# Shaping a nanobody against a KTSC domain

A protein surface that mixes greasy and charged side chains poses a problem for any binder, which must cover the hydrocarbon without stranding the charges away from water. The target here, a KTSC domain-containing protein from Burkholderiaceae, has such a surface, formed by a helix and the strand and loops beside it. The binder is a nanobody of 119 residues. All structures and outcomes below come from computer prediction, and none has been confirmed by experiment.

Target sequence: MQRYDDPDENSTVIGYEIFQEAIRVYFRDGSAYLYNYFTPRPEKVERLKLLAVAGDGLHTYIAQAVRHRYAMKIR

Starting nanobody: QVQLQESGGGLVQAGGSLRLSCAASGTITSSNIMGWYRQAPGKQREWVAGILPSGSTAYADFVKGRFTISRDNAKNTVFLQMNSLKPEDTAVYYCNRKDLYSASPTGPWGKGTQVTVSS

Modelled complex:
Amino acid sequence: MQRYDDPDENSTVIGYEIFQEAIRVYFRDGSAYLYNYFTPRPEKVERLKLLAVAGDGLHTYIAQAVRHRYAMKIR
Amino acid sequence: QVQLQESGGGLVQAGGSLRLSCAASGTITSSNIMGWYRQAPGKQREWVAGILPSGSTAYADFVKGRFTISRDNAKNTVFLQMNSLKPEDTAVYYCNRKDLYSASPTGPWGKGTQVTVSS
């Protein structure tokens, strides 16, 4: 798990893991979700990867643009 | 070890354009994400734009379609085309490299290039 560093969103997203066609996101409440090219689709997954690495607005983008469109809830 | 060198900054009037370049001294691999950041005096460094190895791009909300990131893998160079510049874009601009799949939190930073936008 790579640590997510965003001072403005530090309370919600804590980490992520990047795969070729997916990203797994870990939240402070202990939940984790997988987002892949099937759900919510390639363009959103690629933006999730970029925001995760940038440390900028990942939680906000999930909440506003992705909502509950995950492929799998891991935890 | 990869060294980054930013260039292309300068003084421009509001509404003007600049093209920033980021040359890498070593090979930028197919697992590297490249990004542009900026830092104004007394503020934290903030992300501006990023480009994945796949060619997919993303931008900070304040960009609002004014900037375009691109890369030339043959020349190990990343560009930031900045159009419709505003005084609030005044900052030192940095490029950065990070391995997409590594557990490491950071890649190498460049020295930065000053962009000054007058009103």

Residues are numbered sequentially along each chain, not by an antibody scheme. The target's helix displays nonpolar L50, L51, V53 and A54 beside charged E43, E46, R47 and K49. The nanobody meets it with I33 of CDR1, framework W47, several CDR2 residues and K98 of CDR3. Farther along CDR3, L100 and Y101 rest on the target's strand residue I18.

Every change is made in the nanobody. Each mutant is compared with the parent, the best design up to that point.

## 1. S54D/Y101R

S54D/Y101R is disfavored by the calculation. In the parent, S54 in CDR2 hydrogen-bonds to the target's E46, and Y101 lies against its I18. Aspartate would face a like charge, while arginine would replace an aromatic ring with a charged chain. Either could hurt, but the mutant has no reliable pose in which to check.

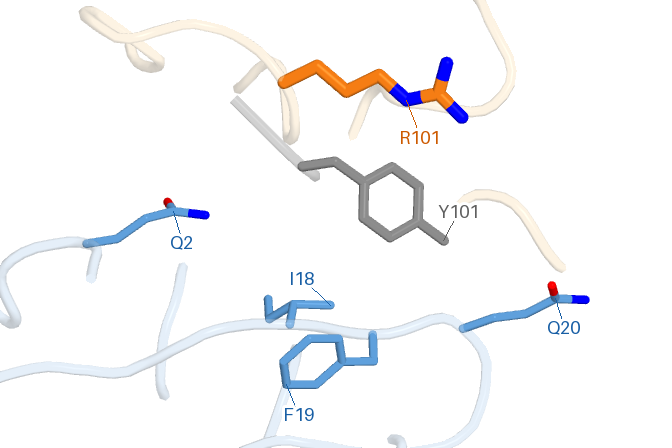
Y101R is overlaid on the parent's pose near target Q2, I18, F19 and Q20, with the old side chain gray, the new one orange and target residues blue. The close-ups each come from a single predicted structure, whose polar contacts are dashed; the discussion ignores those that don't recur across predictions.

## 2. L52V/S102H

Predicted affinity falls with L52V/S102H, and the binding geometry becomes uncertain. The parent's L52, in CDR2, spans the target's E46 and L50, a reach that the shorter valine may lack. S102 in CDR3 bonds to target Q2 through its backbone, which histidine could in principle do too.

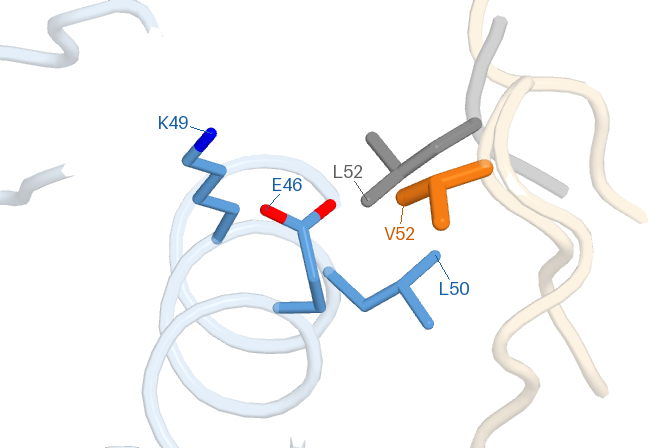
L52V is shown with target E46, K49 and L50.

## 3. L52R/Y101R

L52R/Y101R comes out behind in the prediction. Arginine at 52 might pair with the target's E46, but it also brings charge to where leucine covered target L50. The second arginine does the same beside target I18. No dependable pose emerges, so the cost of placing charge on nonpolar surface is only an inference.

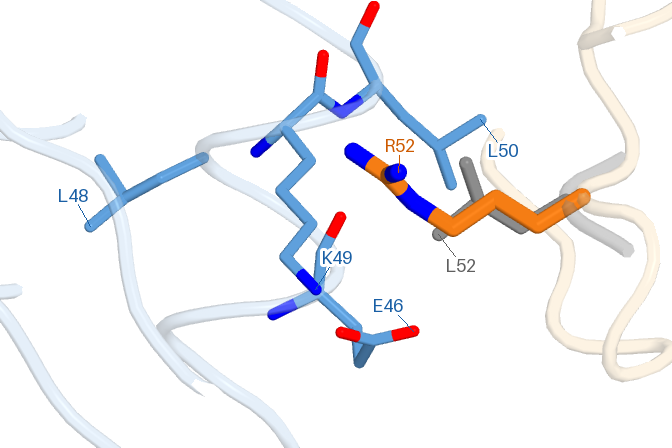
L52R is superimposed on the parent's pose beside target E46, L48, K49 and L50.

## 4. S56P/Y101W

The result of S56P/Y101W is a predicted loss. S56 in CDR2 only grazes the target's E46 and L50, but proline restricts the backbone and could reshape the loop. Tryptophan offers target I18 a larger ring than tyrosine does, and it may not fit. The model cannot place this mutant with confidence.

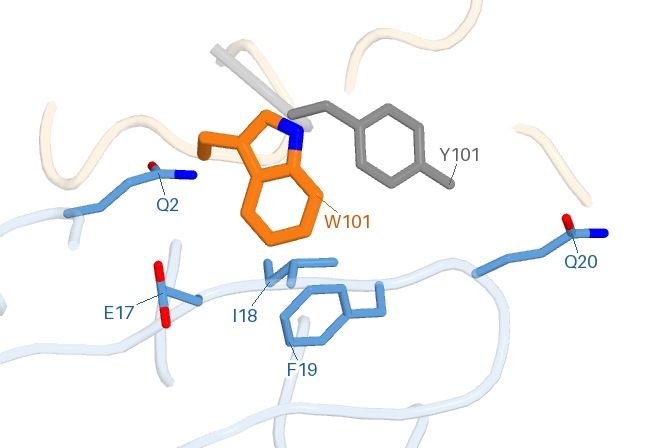
Y101W is laid onto the parent's pose near target Q2, E17, I18, F19 and Q20.

## 5. L52A/Y101F

L52A/Y101F is predicted to destabilize the complex, and its pose is unresolved. Alanine removes most of the side chain that covered the target's E46 and L50. Phenylalanine keeps the ring that met target I18 and drops only the hydroxyl. The truncation is the more drastic change, although the pair cannot be separated.

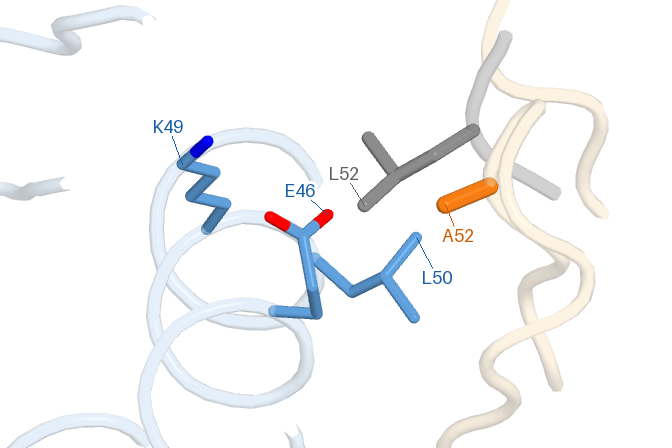
L52A appears alongside target E46, K49 and L50.

## 6. K98L/S104Y

The calculation disfavors K98L/S104Y. The parent's K98 lies along the target's V53, and leucine, though nonpolar, is shorter and has no amino group. Tyrosine adds bulk at a CDR3 position that had no stable contact with the target. Without a trustworthy pose, the cause remains open.

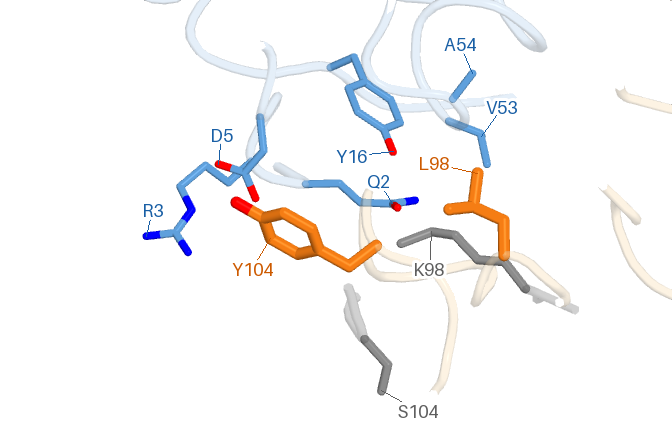
K98L and S104Y are overlaid on the parent's pose with target Q2, R3, D5, Y16, V53 and A54.

## 7. L52R/Y101I

With L52R/Y101I, predicted affinity again falls, and no convincing pose is found. Unlike arginine, isoleucine at 101 keeps a nonpolar partner for the target's I18, yet this does not rescue the pair. Arginine may suit target L50 poorly, or position 101 may need more than hydrophobicity.

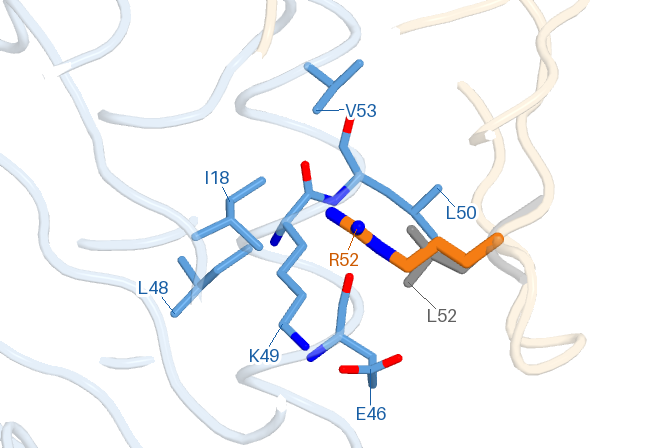
L52R is set onto the parent's pose among target I18, E46, L48, K49, L50 and V53.

## 8. S56I/S102K

S56I/S102K comes out ahead in the prediction. Where serine hardly reached the helix, I56 packs against the target's E46 and R47. Charged residues have hydrocarbon stems, and an aliphatic side chain can lie on these while leaving the tips in water. The neighboring nanobody residue T57 also gains a backbone hydrogen bond to target R47.

K102, in contrast, loses the backbone bond to target Q2 and only brushes it. The contacts suggest that I56 supplies the benefit, but neither change is tested alone. Both pass into the new parent.

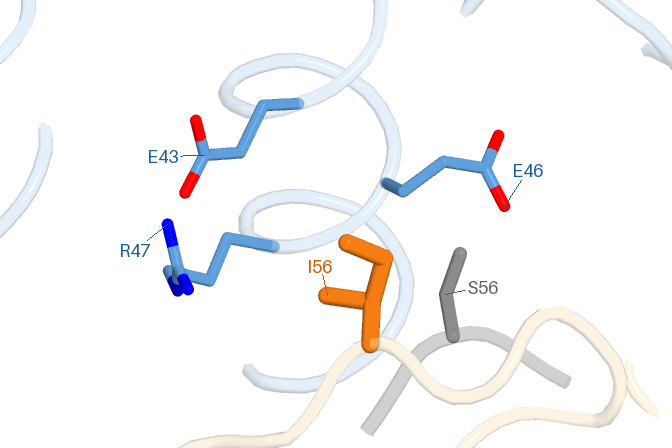
S56I is shown with target E43, E46 and R47.

## 9. I33Q/L52D

I33Q/L52D brings a large predicted loss, with no credible pose. The parent's I33 covers the target's L50 and V53, and its L52 covers target L50 and E46. Both become polar, and the aspartate would sit near a glutamate. Lost hydrophobic packing and charge repulsion are plausible causes.

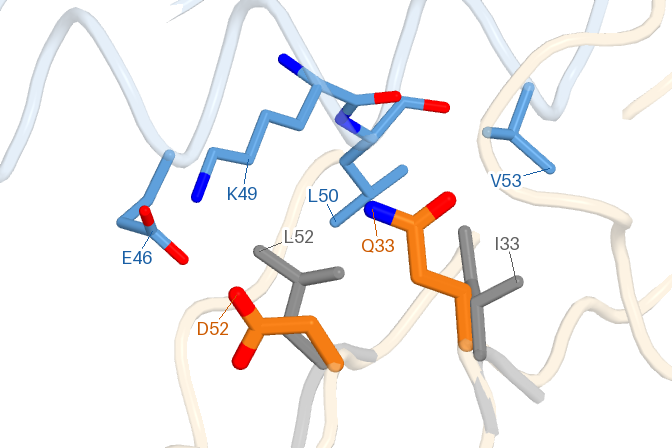
I33Q and L52D are overlaid on the parent's pose near target E46, K49, L50 and V53.

## 10. S54T

S54T leaves predicted affinity essentially unchanged. In this parent, S54 makes only glancing contact with the target's E46, and threonine makes no lasting contact at all. The position now seems peripheral, and serine is retained.

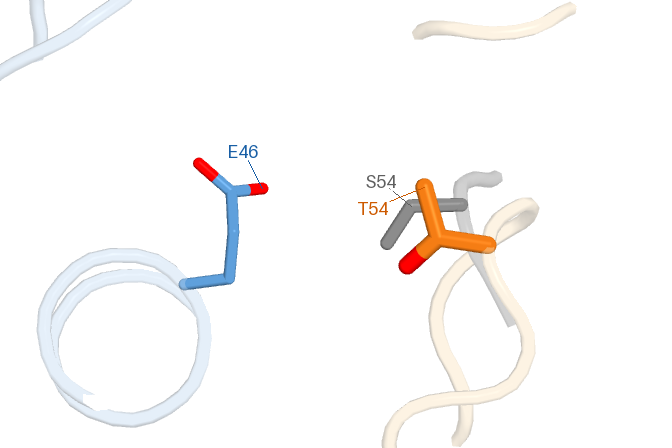
S54T is drawn beside target E46.

## 11. I56E/K98R

Predicted affinity falls sharply with I56E/K98R. Glutamate replaces the isoleucine resting on the target's E46 and R47, and repulsion from the acid may outweigh attraction to the base. The parent's K98 both packs against target V53 and hydrogen-bonds to its backbone, an arrangement that the broader tip of arginine might disturb. The pose is too uncertain to test either idea.

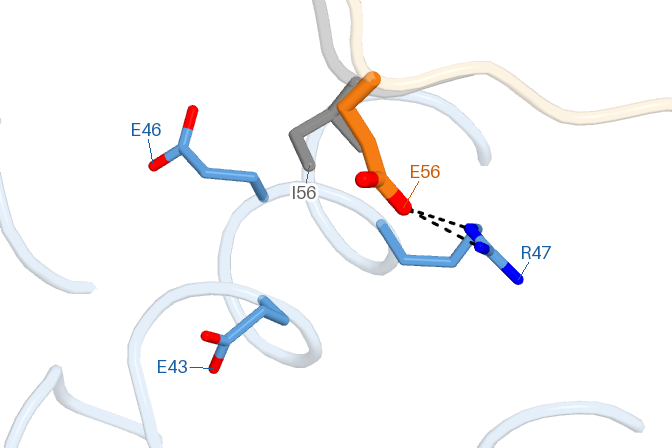
I56E is shown near target E43, E46 and R47.

## 12. I56Y/Y101K

I56Y/Y101K is disfavored by the calculation. Y56 keeps contact with the target's E46 and R47 and extends to its L50, but K101 gives up the ring's packing on target I18 and F19. The nanobody's T57 also loses its backbone bond to target R47.

New hydrogen bonds join nanobody S54 to target E46 and the K102 backbone to target Q2, which nanobody P105 now touches too. These additions apparently fail to make up for the losses.

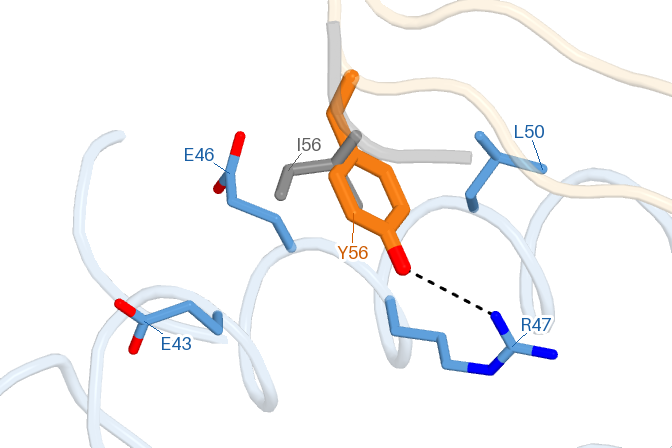
I56Y appears with target E43, E46, R47 and L50.

## 13. I33L/A103P

I33L/A103P is predicted to stabilize the complex. L33 covers the target's L50 and V53 as isoleucine did, and P103 in CDR3 meets target Q2 as alanine did. The new contact is elsewhere, between nanobody L100 and target V53. Leucine's different branching may improve the fit, or proline may stiffen CDR3 in a useful shape. The pair is carried forward.

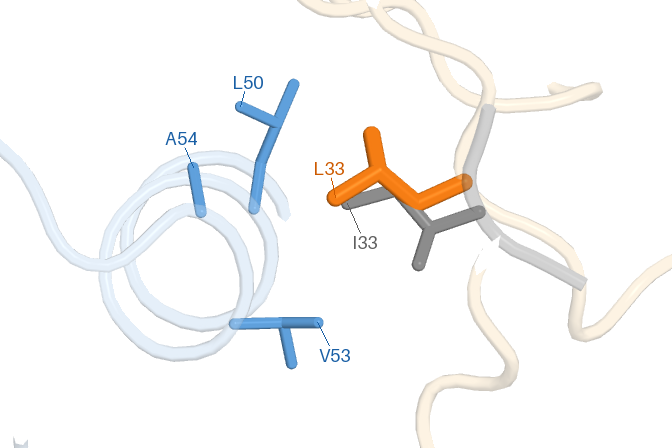
I33L is shown with target L50, V53 and A54.

## 14. T57W/Y101R

T57W/Y101R comes out far behind in the prediction. W57 loses the backbone hydrogen bond to the target's R47 and merely skims R47 and L50. R101 leaves target I18 for a faint contact with Q20, and nanobody A58 parts from target L51. A side-chain change can thus cost a backbone bond, perhaps by shifting the loop.

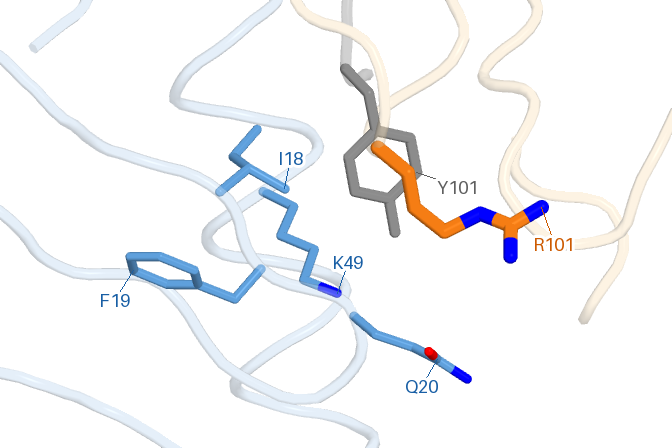
Y101R is drawn near target I18, F19, Q20 and K49.

## 15. G50W/T57Q

The calculation strongly disfavors G50W/T57Q and yields no reliable pose. The nanobody's G50, in CDR2, lies just within reach of the target's L50, so there may be no room for tryptophan. Glutamine replaces the threonine whose backbone bonds to target R47, and may also contribute.

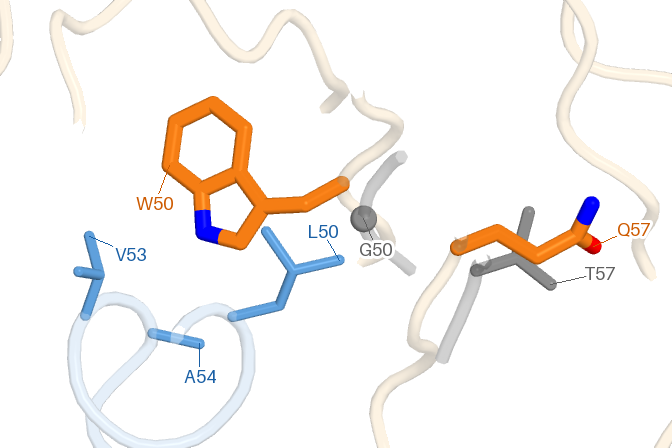
G50W and T57Q are shown with target L50, V53 and A54.

## 16. A58V/P103M

A58V/P103M is predicted to destabilize the complex severely. The small A58 in CDR2 already rests on the target's L50 and L51, so valine may crowd them. Methionine removes proline's backbone constraint next to target Q2. Both explanations are tentative, because the mutant cannot be confidently positioned.

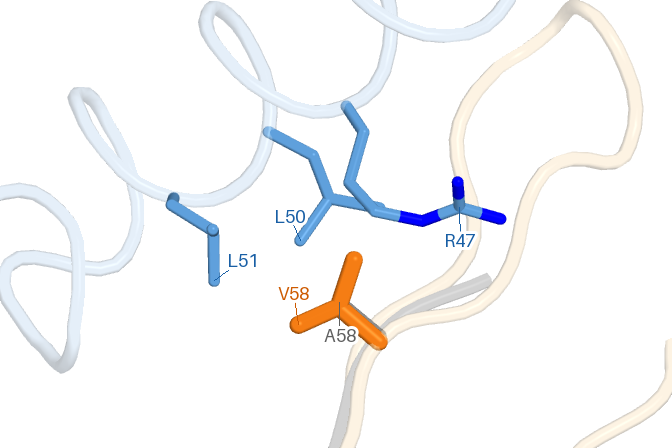
A58V is overlaid on the parent's pose near target R47, L50 and L51.

## 17. L100F

Predicted affinity falls with L100F. Phenylalanine keeps leucine's contacts with the target's K49 and V53 and adds one with its I18, but nanobody A58 loses touch with target L51. The larger ring may tilt the nanobody, gaining surface on one side at the expense of the other.

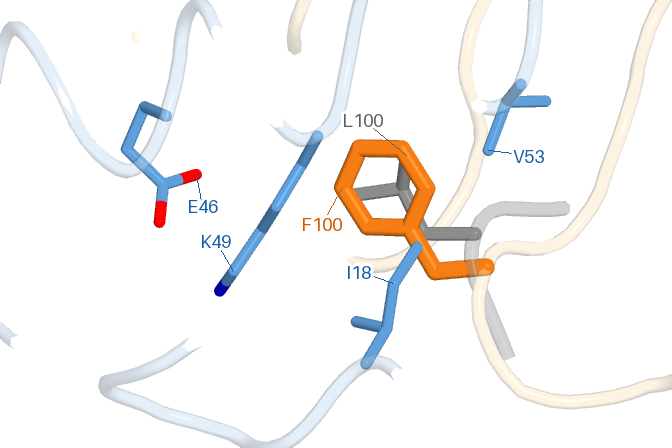
L100F is shown among target I18, E46, K49 and V53.

## 18. P53L

P53L gives a predicted gain and is kept. Neither proline nor leucine at this CDR2 position touches the target consistently, so direct contact does not explain the result. Elsewhere, nanobody L33 extends to target A54, and Y101 forms a hydrogen bond with target K49. Releasing proline's constraint may let the loops settle differently.

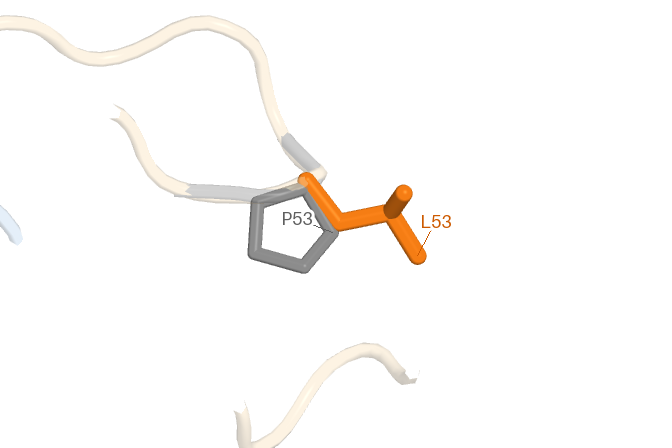
P53L is shown with no target residue close enough to be drawn.

## The resulting design

The best design is I33L/P53L/S56I/S102K/A103P. It comes out far ahead of the starting nanobody in the prediction, although confidence in its modelled interface is only moderate.

Final nanobody: QVQLQESGGGLVQAGGSLRLSCAASGTITSSNLMGWYRQAPGKQREWVAGILLSGITAYADFVKGRFTISRDNAKNTVFLQMNSLKPEDTAVYYCNRKDLYKPSPTGPWGKGTQVTVSS

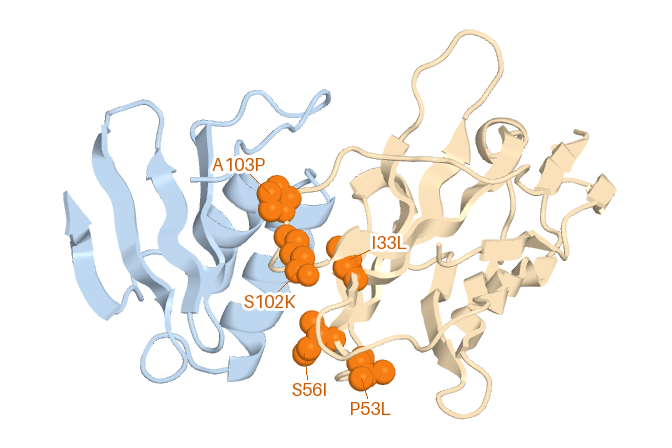
The whole final complex has the target in pale blue, the nanobody in pale orange and the side chains that differ from the start as orange spheres.

## What this target asks of a binder

The predictions favor close nonpolar coverage of the target's L50, L51, V53 and A54. The nanobody provides it with leucines at 33, 52 and 100, the unvaried framework W47, and a small alanine at 58, with glycine left at 50. At the charged end of the helix, they favor isoleucine at 56, lying on target E43, E46 and R47, and threonine at 57, whose backbone bonds to R47.

In CDR3, the favored designs keep lysine at 98 to bond with the backbone of target V53. They also keep tyrosine at 101, which packs against target I18 and Q20 and hydrogen-bonds to K49. Leucine at 53 and possibly proline at 103 appear to help indirectly.

The calculations argue against shortening or charging nanobody position 52, making 33 polar, putting acids near target E46, replacing K98 or Y101, and adding bulk at 50, 57, 58 or 100. Of these warnings, only the one against L100F rests on a single change, and the others are inferred from pairs.